Substitutions in an antibody Fv against a DUF1831 domain-containing protein

The target was a DUF1831 domain-containing protein: MTKIVVQGMNGEMSVDDDKIKIKHTAPLFPGKREVTLDIHSLQAVVYKKAHILITGFLKLVPKGDNPMLYQTASLHQMGKDELAIVLRAFENTNPKDAEHFYNYVVGRLNQIKAAENNQL

The starting Fv, with its heavy (H:) and light (L:) chains each numbered sequentially, was: VH: QVQLQQSGPRLVRPSQTLSLTCAISGDSINAPRRIWSWIRQSPSRGLEWLGRTDLFKGWENDYAVSVKSRITVNPDTSRNQFTLQLNSVTPEDTALYYCARSLQINFDDIFDYWGQGTLVTVSS VL: QSALTQPASVSGSPGQSITISCTGTSSNIGGFGFVSWYQQHPDKAPKVLLYDVSKRLSGVSSRFSGSKSGNTASLTISGLQAEDQADYHCSSLNSSFLDVFGGGTKLTVL

Backbone model:
């Protein structure tokens, strides 16, 4: 099926079908260097596009969390977040890969929401 | 326009707690994307970043490994200031202490405003 | 010891170019690769000159330029002037998102 890989400054995020994997570089994440989750466990993805002067990020937001909190999040906090990767223009990140990942996961979330509404 | 004004004692005895205050004018401590740090300077070690506080879901801190067991950085939103507490000081903590701001424009900390500095001597 | 290694001193004559090195490891300069440079005149707080290796803050002379190769960053001052006599500090962000500084370099203008 589809596998999309995004390289960030502090790790890598990938999606294959409905399975998402996050790998972070040590040492901020002792004991957990890789996290695997299903898209069904998410309610949203927050994507801040990187610019030459501004670092971006991709943040996976599980059900029960509040996506609005990430509007003002510190980039240091995103760098420590086990469900986020930090993005920088021109270096470790192909901007098309991050945008492709975002669009794919959001598209799947919309399909899941539509299916859940039809069954309720 | 932004000014950081420091205050606190110049002499602290070994084993006591060093406490410094940084008062902010021309900015708000709880404005978004602000990071508030303490940095010290000695002739033998140069500049040494000690720690920071910033507001996310609540006030959160990061500390340098060398002082992590002894340091606390506390915001005080009602007074628009933040403090440094360094416990169990030794003569090796003698330094010129600075507070500094960085803006979260980049992932990097860019210390664009500094306090005037406070020379703290740790001595019997 | 400082996390980043700088020469203790550098000197040059007016009009010359000088370069100050800043060497770290794969955990900082060689890792994320952020580098900032600060100028500090006697009895003053440091003032940022460059960030993200080579980007100048508004109002900083184009005589100041920066570069990086591997674990080593460089600050170059061209057309050296008397007011450039100061201490210069490099900084980076390590893989734990903690700030690290160099030991500082004293620039003497002859």
């Amino acid at each position: 099926m589809t596998k999309i890989v995004v390289q960030g400054m502090n790790g890598e995020m990938s999606v294959d079908d409905d399975k998402i994997k996050i790998k972070h570089t040590a040492p901020l994440f002792p004991g957990k260097r890789e996290v695997t989750l299903d898209i069904h466990s998410l309610q949203a993805v927050v994507y801040k596009k990187a610019h030459i002067l501004i670092t971006g990020f991709l943040k996976l937001v599980p059900k029960g969390d509040n996506p609005m909190l990430y509007q003002t999040a510190s980039l240091h906090q995103m760098g420590k977040d086990e469900l986020a990767i930090v993005l920088r223009a021109f270096e470790n990140t192909n901007p098309k890969d991050a945008e492709h990942f975002y669009n794919y996961v959001v598209g799947r979330l919309n399909q899941i929401k539509a299916a859940e509404n039809n069954q309720l | 326009q932004v000014q950081l004004q420091q205050s606190g004692p110049r002499l602290v005895r070994p084993s006591q707690t060093l406490s410094l205050t940084c008062a902010i004018s021309g900015d708000s401590i709880n404005a978004p994307r602000r990071i508030w740090s303490w940095i010290r300077q000695s002739p033998s070690r140069g500049l040494e970043w000690l720690g920071r506080t910033d507001l996310f879901k609540g006030w959160e801190n990061d500390y340098a490994v060398s002082v992590k067991s002894r340091i606390t950085v506390n915001p005080d939103t009602s007074r628009n200031q933040f403090t440094l507490q360094l416990n169990s000081v030794t003569p090796e903590d003698t330094a010129l202490y600075y507070c500094a701001r960085s803006l979260q424009i980049n992932f990097d900390d860019i210390f664009d405003y500094w306090g005037q500095g406070t020379l703290v001597t740790v001595s019997s | 010891q400082s996390a980043l290694t700088q020469p203790a001193s550098v000197s040059g004559s007016p009009g010359q170019s000088i370069t100050i090195s800043c060497t770290g490891t794969s955990s900082n300069i060689g890792g994320f690769g952020f580098v900032s440079w600060y100028q500090q005149h006697p009895d003053k707080a440091p003032k940022v000159l460059l960030y993200d290796v080579s980007k100048r803050l508004s109002g900083v002379s184009s005589r100041f330029s920066g570069s990086k190769s591997g674990n080593t960053a460089s600050l170059t001052i061209s057309g050296l002037q008397a007011e450039d006599q100061a201490d210069y500090h490099c900084s980076s962000l390590n893989s734990s998102f903690l700030d690290v500084f160099g030991g500082g370099t004293k620039l003497t203008v002859l």

All structures and binding outcomes here were computed, and none was tested by experiment.

1. L:F97W replaced a CDR-L3 phenylalanine that lay against target Leu28 and Gly79. The variant was predicted to be affinity-enhancing and became the parent sequence. L:Trp97 contacted target Met9, Asn10, Leu75, His76, Gly79, Lys80 and Val86 and hydrogen-bonded to the Gly79 backbone. The larger indole probably filled this site better, while supplying a donor that phenylalanine lacks.

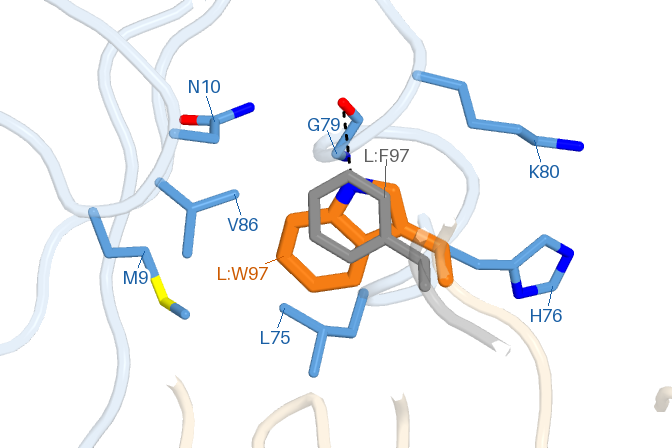
L:F97W, with the old side chain in gray, the new one in orange, and target residues including Met9, Leu75 and Gly79 in blue. Each close-up shows one of several predicted models, with close polar atoms joined by dashes; the discussion ignores those that don't recur across predictions.

2. H:D54L+H:F107Y changed a CDR-H2 aspartate hydrogen-bonded to target His76 and Gln77, and a CDR-H3 phenylalanine resting on target Thr55. Should the binder carry both, its affinity was predicted to fall steeply. No reliable bound structure emerged. Losing the aspartate's hydrogen bonds was a plausible cause, although this variant alone could not separate the substitutions.

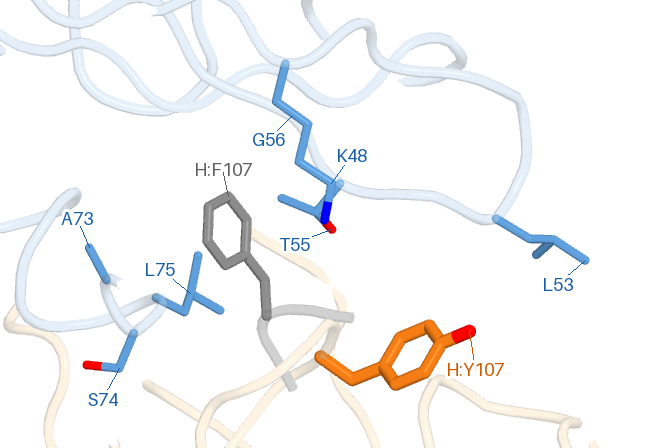
H:F107Y, laid onto the parent's pose, near target Lys48, Thr55 and Leu75.

3. H:F107R+H:D109S altered two CDR-H3 residues: the phenylalanine on target Thr55 and an aspartate that grazed target His76. The mutant was expected to bind about as avidly as the parent sequence, which was retained. H:Arg107 lay against target Ile54, H:Ser109 made no lasting contact, and the L:Phe32 backbone gained a hydrogen bond to target Arg88. Either the old contacts mattered little at this stage or the new ones compensated.

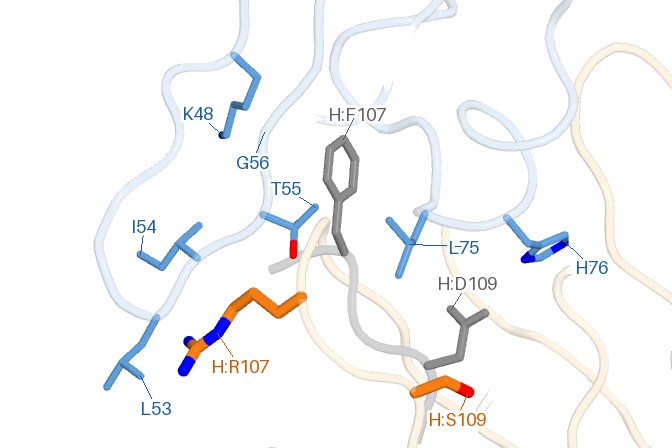
H:F107R+H:D109S with target Ile54, Thr55 and His76.

4. H:K57H+L:F32L replaced a CDR-H2 lysine that formed a salt bridge with target Asp65, contacted Leu69 and Tyr70, and hydrogen-bonded to Tyr70, along with a CDR-L1 phenylalanine on target Met9. This binder was a weaker predicted hit than the parent sequence. H:His57 kept the lysine's contacts except the salt bridge, while L:Leu32 only brushed target Met9 and Arg88. The lost charge pair, the looser packing or both may have been responsible.

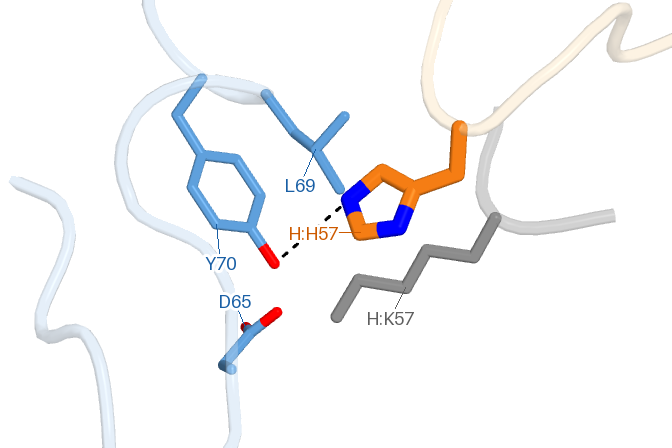
H:K57H with target Asp65, Leu69 and Tyr70.

5. H:D54I+L:K55V exchanged the aspartate bonded to target His76 and Gln77, and a CDR-L2 lysine lying against target Leu53. In this mutant, predicted target binding was greatly diminished. The complex could not be modelled with confidence. Isoleucine cannot reproduce the aspartate's hydrogen bonds, which suggested one cause, but the shorter L:Val55 might also have contributed.

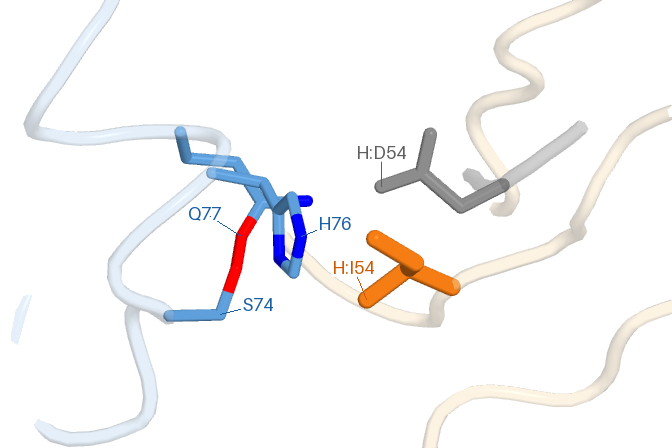
H:D54I with target Ser74, His76 and Gln77.

6. H:D54L changed only the aspartate that bonded to target His76 and Gln77. Grafting it onto the parent sequence greatly loosened the predicted grip, and no dependable binding arrangement was found. This substitution was thus sufficient to account for variant 2. Leucine is near aspartate in size but nonpolar, so the position probably needed a hydrogen-bonding partner for those polar target side chains.

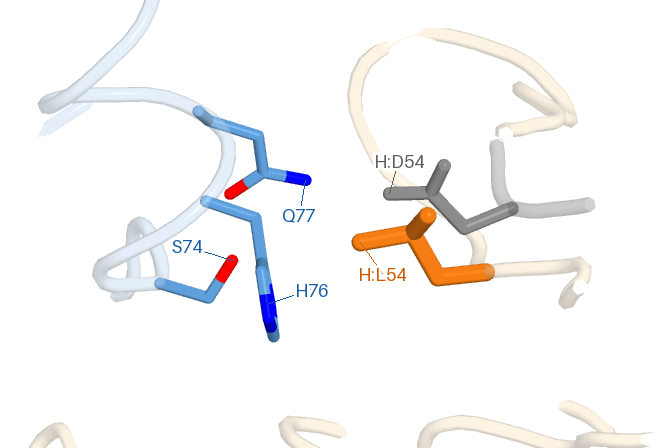
H:D54L with target Ser74, His76 and Gln77.

7. H:R33K+H:N106D replaced a CDR-H1 arginine that skimmed target Thr72 and a CDR-H3 asparagine in marginal contact with target Leu53, Ile54 and Thr55. The variant was computed to be affinity-enhancing and became the parent sequence. H:Lys33 settled against Thr72, H:Asp106 had no steady partner, and H:Phe107 gained contact with target Met78. Closer packing may have explained the gain, but neither substitution could be credited alone.

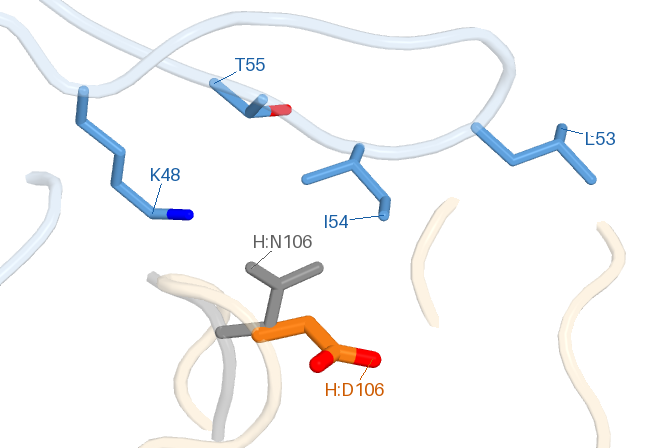
H:N106D with target Lys48, Leu53, Ile54 and Thr55.

8. H:K33R+L:W97F reverted the lysine on target Thr72 and the tryptophan in the site around target Gly79. Should the binder carry these reversions, its affinity was expected to drop sharply. H:Arg33 scarcely reached Thr72, and L:Phe97 lost the Gly79 hydrogen bond and the contacts with target Met9, Lys80 and Val86. Gains elsewhere, including a salt bridge from H:Glu60 to target Lys80, apparently did not compensate.

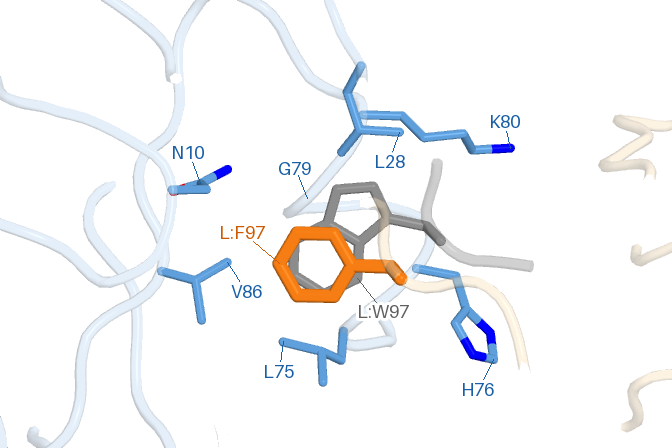
L:W97F with target Asn10, Leu28, Leu75, His76 and Gly79.

9. L:W97F alone removed the tryptophan that spanned target Met9, Leu75 and their neighbors and bonded to Gly79. The mutant was predicted to bind far less avidly than the parent sequence. L:Phe97 touched only target Leu75, Gly79 and Val86, without the hydrogen bond. Because H:Lys33 was unchanged, the result supported the inference from variant 1 that the indole's size and donor group mattered.

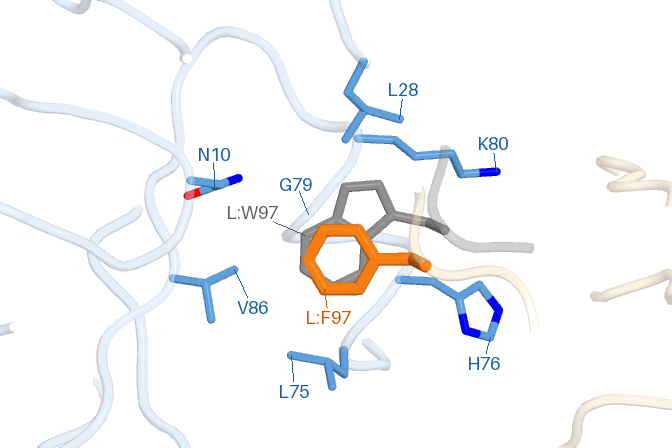
L:W97F with target Leu75, Gly79 and Val86.

10. H:F56V replaced a CDR-H2 ring that covered target Leu69, Tyr70, Ala73 and Gln77. The binder with valine was a weaker predicted hit than the parent sequence. H:Val56 reached only Gln77, and neighboring H:Lys57 lost its hold on target Tyr70, although CDR-H3 gained hydrogen bonds to the target backbone. Valine was probably too small to cover the patch and support the lysine.

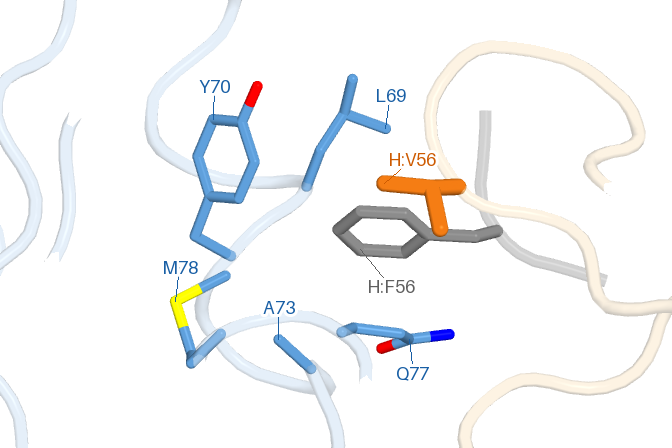
H:F56V with target Leu69, Tyr70, Ala73 and Gln77.

11. H:F56Y+L:F34L changed the same ring on the target Tyr70 patch, and a CDR-L1 phenylalanine contacting target Met9, Thr55, Leu75 and Arg88. Modelled target binding was severely diminished in this mutant. H:Tyr56 left target Leu69 and hydrogen-bonded to Asp81, while H:Lys57 traded target Asp65 for Asp81 and lost its Tyr70 hydrogen bond. L:Leu34 retained only Leu75. Both the rearranged CDR-H2 contacts and the reduced light-chain packing were plausible causes.

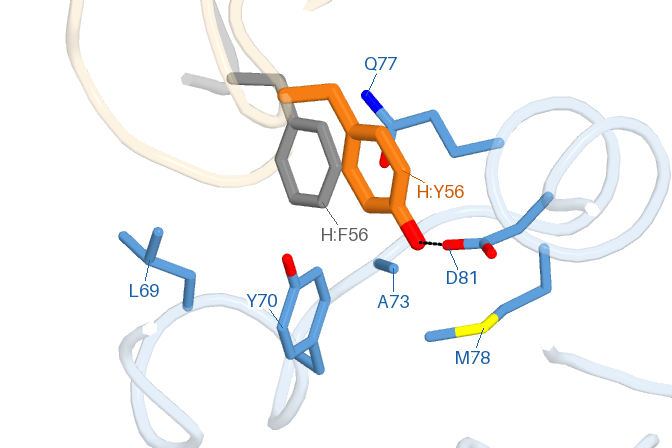
H:F56Y with target Tyr70, Ala73, Gln77 and Asp81.

12. H:G58R placed arginine at a CDR-H2 glycine that had no persistent target contact. Grafting it onto the parent sequence markedly loosened the computed grip. H:Arg58 found no partner either, while H:Gln104 lost its bond to the target Ala73 backbone and H:Phe107 lost contact with target Ser74 and Met78. Contacts at the substituted position did not explain the result; glycine may have allowed a loop shape that arginine disfavored.

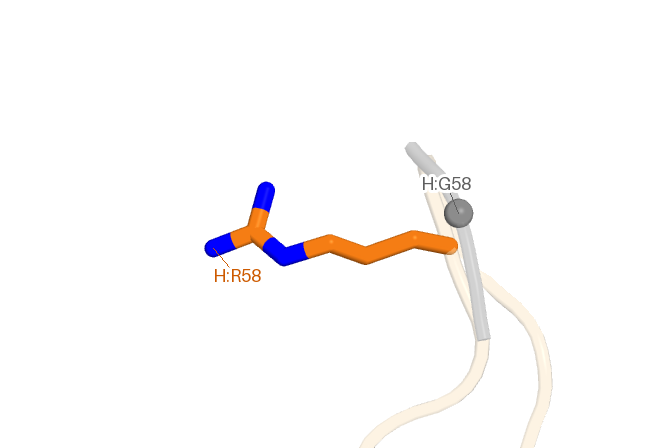
H:G58R, with no target residue close enough to be drawn.

13. H:K57S replaced the lysine that paired with target Asp65, lay along Leu69 and Tyr70, and hydrogen-bonded to Tyr70. The variant was predicted to be strongly affinity-lowering, and it yielded no trustworthy complex. Serine has neither lysine's reach nor its charge. Together with the milder loss in variant 4, where histidine kept the packing, this suggested that both properties were useful.

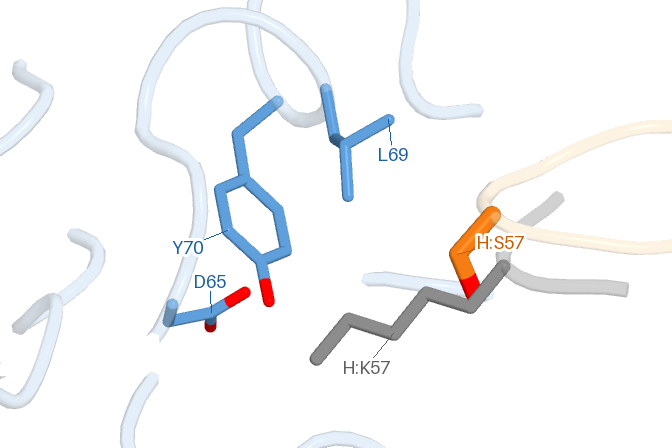
H:K57S with target Asp65, Leu69 and Tyr70.

14. H:D108L+L:S95E changed a CDR-H3 aspartate that grazed target Thr55 and Leu75, and a CDR-L3 serine resting on target Pro27. Should the binder carry both, its affinity was predicted to rise, and the variant became the parent sequence. H:Leu108 packed against Leu75, while L:Glu95 kept the Pro27 contact. H:Asp106 gained a salt bridge to target Lys48, and H:Phe107 a backbone-to-backbone hydrogen bond with Leu75. Replacing a charge beside a nonpolar target residue may have seated CDR-H3 better, although neither substitution was tested alone.

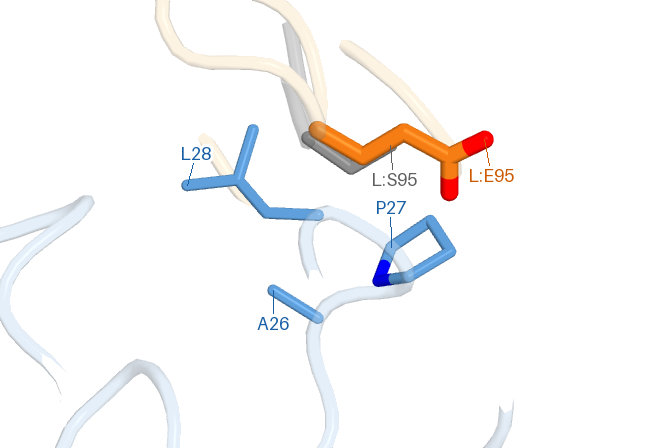
L:S95E with target Ala26, Pro27 and Leu28.

15. H:F56W+L:F34I replaced the heavy-chain ring on target Leu69, Tyr70, Ala73 and Gln77, and the light-chain ring on target Met9, Thr55, Leu75 and Arg88. The mutant was expected to bind less avidly than the parent sequence. H:Trp56 kept the same partners, but L:Ile34 made only glancing contacts, and CDR-H3 lost its new salt bridge and backbone bond. The contacts pointed toward loss of the L:Phe34 ring, without excluding a cost from tryptophan.

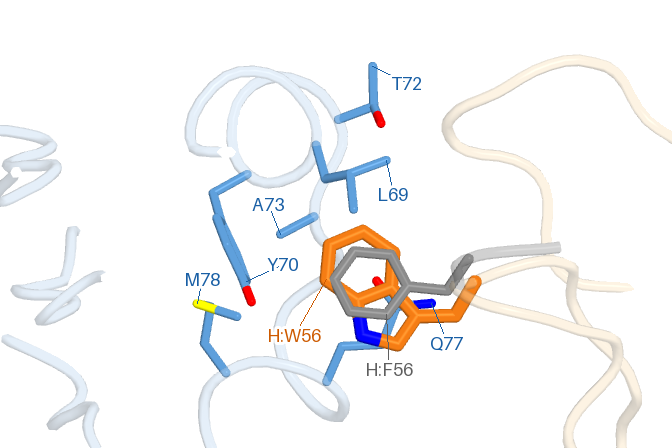
H:F56W with target Leu69, Tyr70, Ala73 and Gln77.

16. H:K33L+H:I35L changed CDR-H1 residues that rested on target Thr72 and His76, respectively. This binder was a weaker computed hit than the parent sequence. The leucines kept those partners, so local contacts did not explain the decline. Elsewhere, H:Asp106 lost its salt bridge to target Lys48, H:Phe107 left target Gly56, and L:Trp97 left target Met9, perhaps reflecting a small shift of the whole interface.

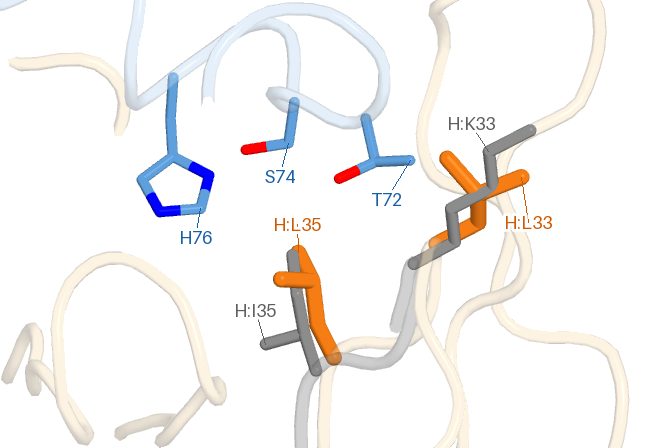
H:K33L+H:I35L with target Thr72, Ser74 and His76.

The best design overall was variant 14, which carried H:R33K+H:N106D+H:D108L+L:S95E+L:F97W. It was predicted to bind far better than the starting Fv, with a confidently modelled interface.

Its sequence was: VH: QVQLQQSGPRLVRPSQTLSLTCAISGDSINAPKRIWSWIRQSPSRGLEWLGRTDLFKGWENDYAVSVKSRITVNPDTSRNQFTLQLNSVTPEDTALYYCARSLQIDFLDIFDYWGQGTLVTVSS VL: QSALTQPASVSGSPGQSITISCTGTSSNIGGFGFVSWYQQHPDKAPKVLLYDVSKRLSGVSSRFSGSKSGNTASLTISGLQAEDQADYHCSSLNESWLDVFGGGTKLTVL

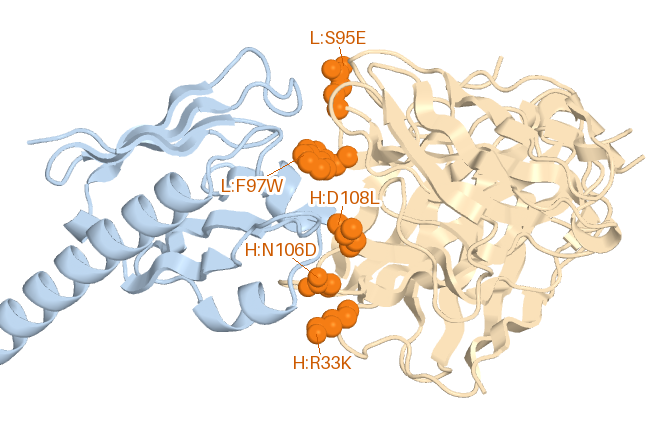
The final complex, with the target in pale blue, the binder in pale orange, and side chains that differ from the start as orange spheres.

Taken together, the predictions favored aromatic and nonpolar packing around target Leu75, with specific polar partners alongside. The clearest preferences were for L:Trp97, which filled the site around target Gly79 and bonded to its backbone, and for an intact CDR-H2. That loop supplied polar H:Asp54 for target His76 and Gln77, aromatic H:Phe56 for the Leu69 and Tyr70 patch, and long, positive H:Lys57 for Asp65, with H:Gly58 probably maintaining its shape.

On the less direct evidence of paired substitutions, the predictions also favored aromatic L:Phe32 and L:Phe34 near target Met9, H:Lys33 on Thr72, acidic H:Asp106 near Lys48, and nonpolar H:Leu108 on Leu75. H:Phe107 packed broadly in the final model, although an earlier parent had tolerated arginine there in a paired change. The predictions disfavored nonpolar replacements for H:Asp54, smaller side chains in place of H:Phe56, H:Lys57 or L:Trp97, arginine in place of H:Gly58, and variants that exchanged the CDR-L1 rings for aliphatic side chains.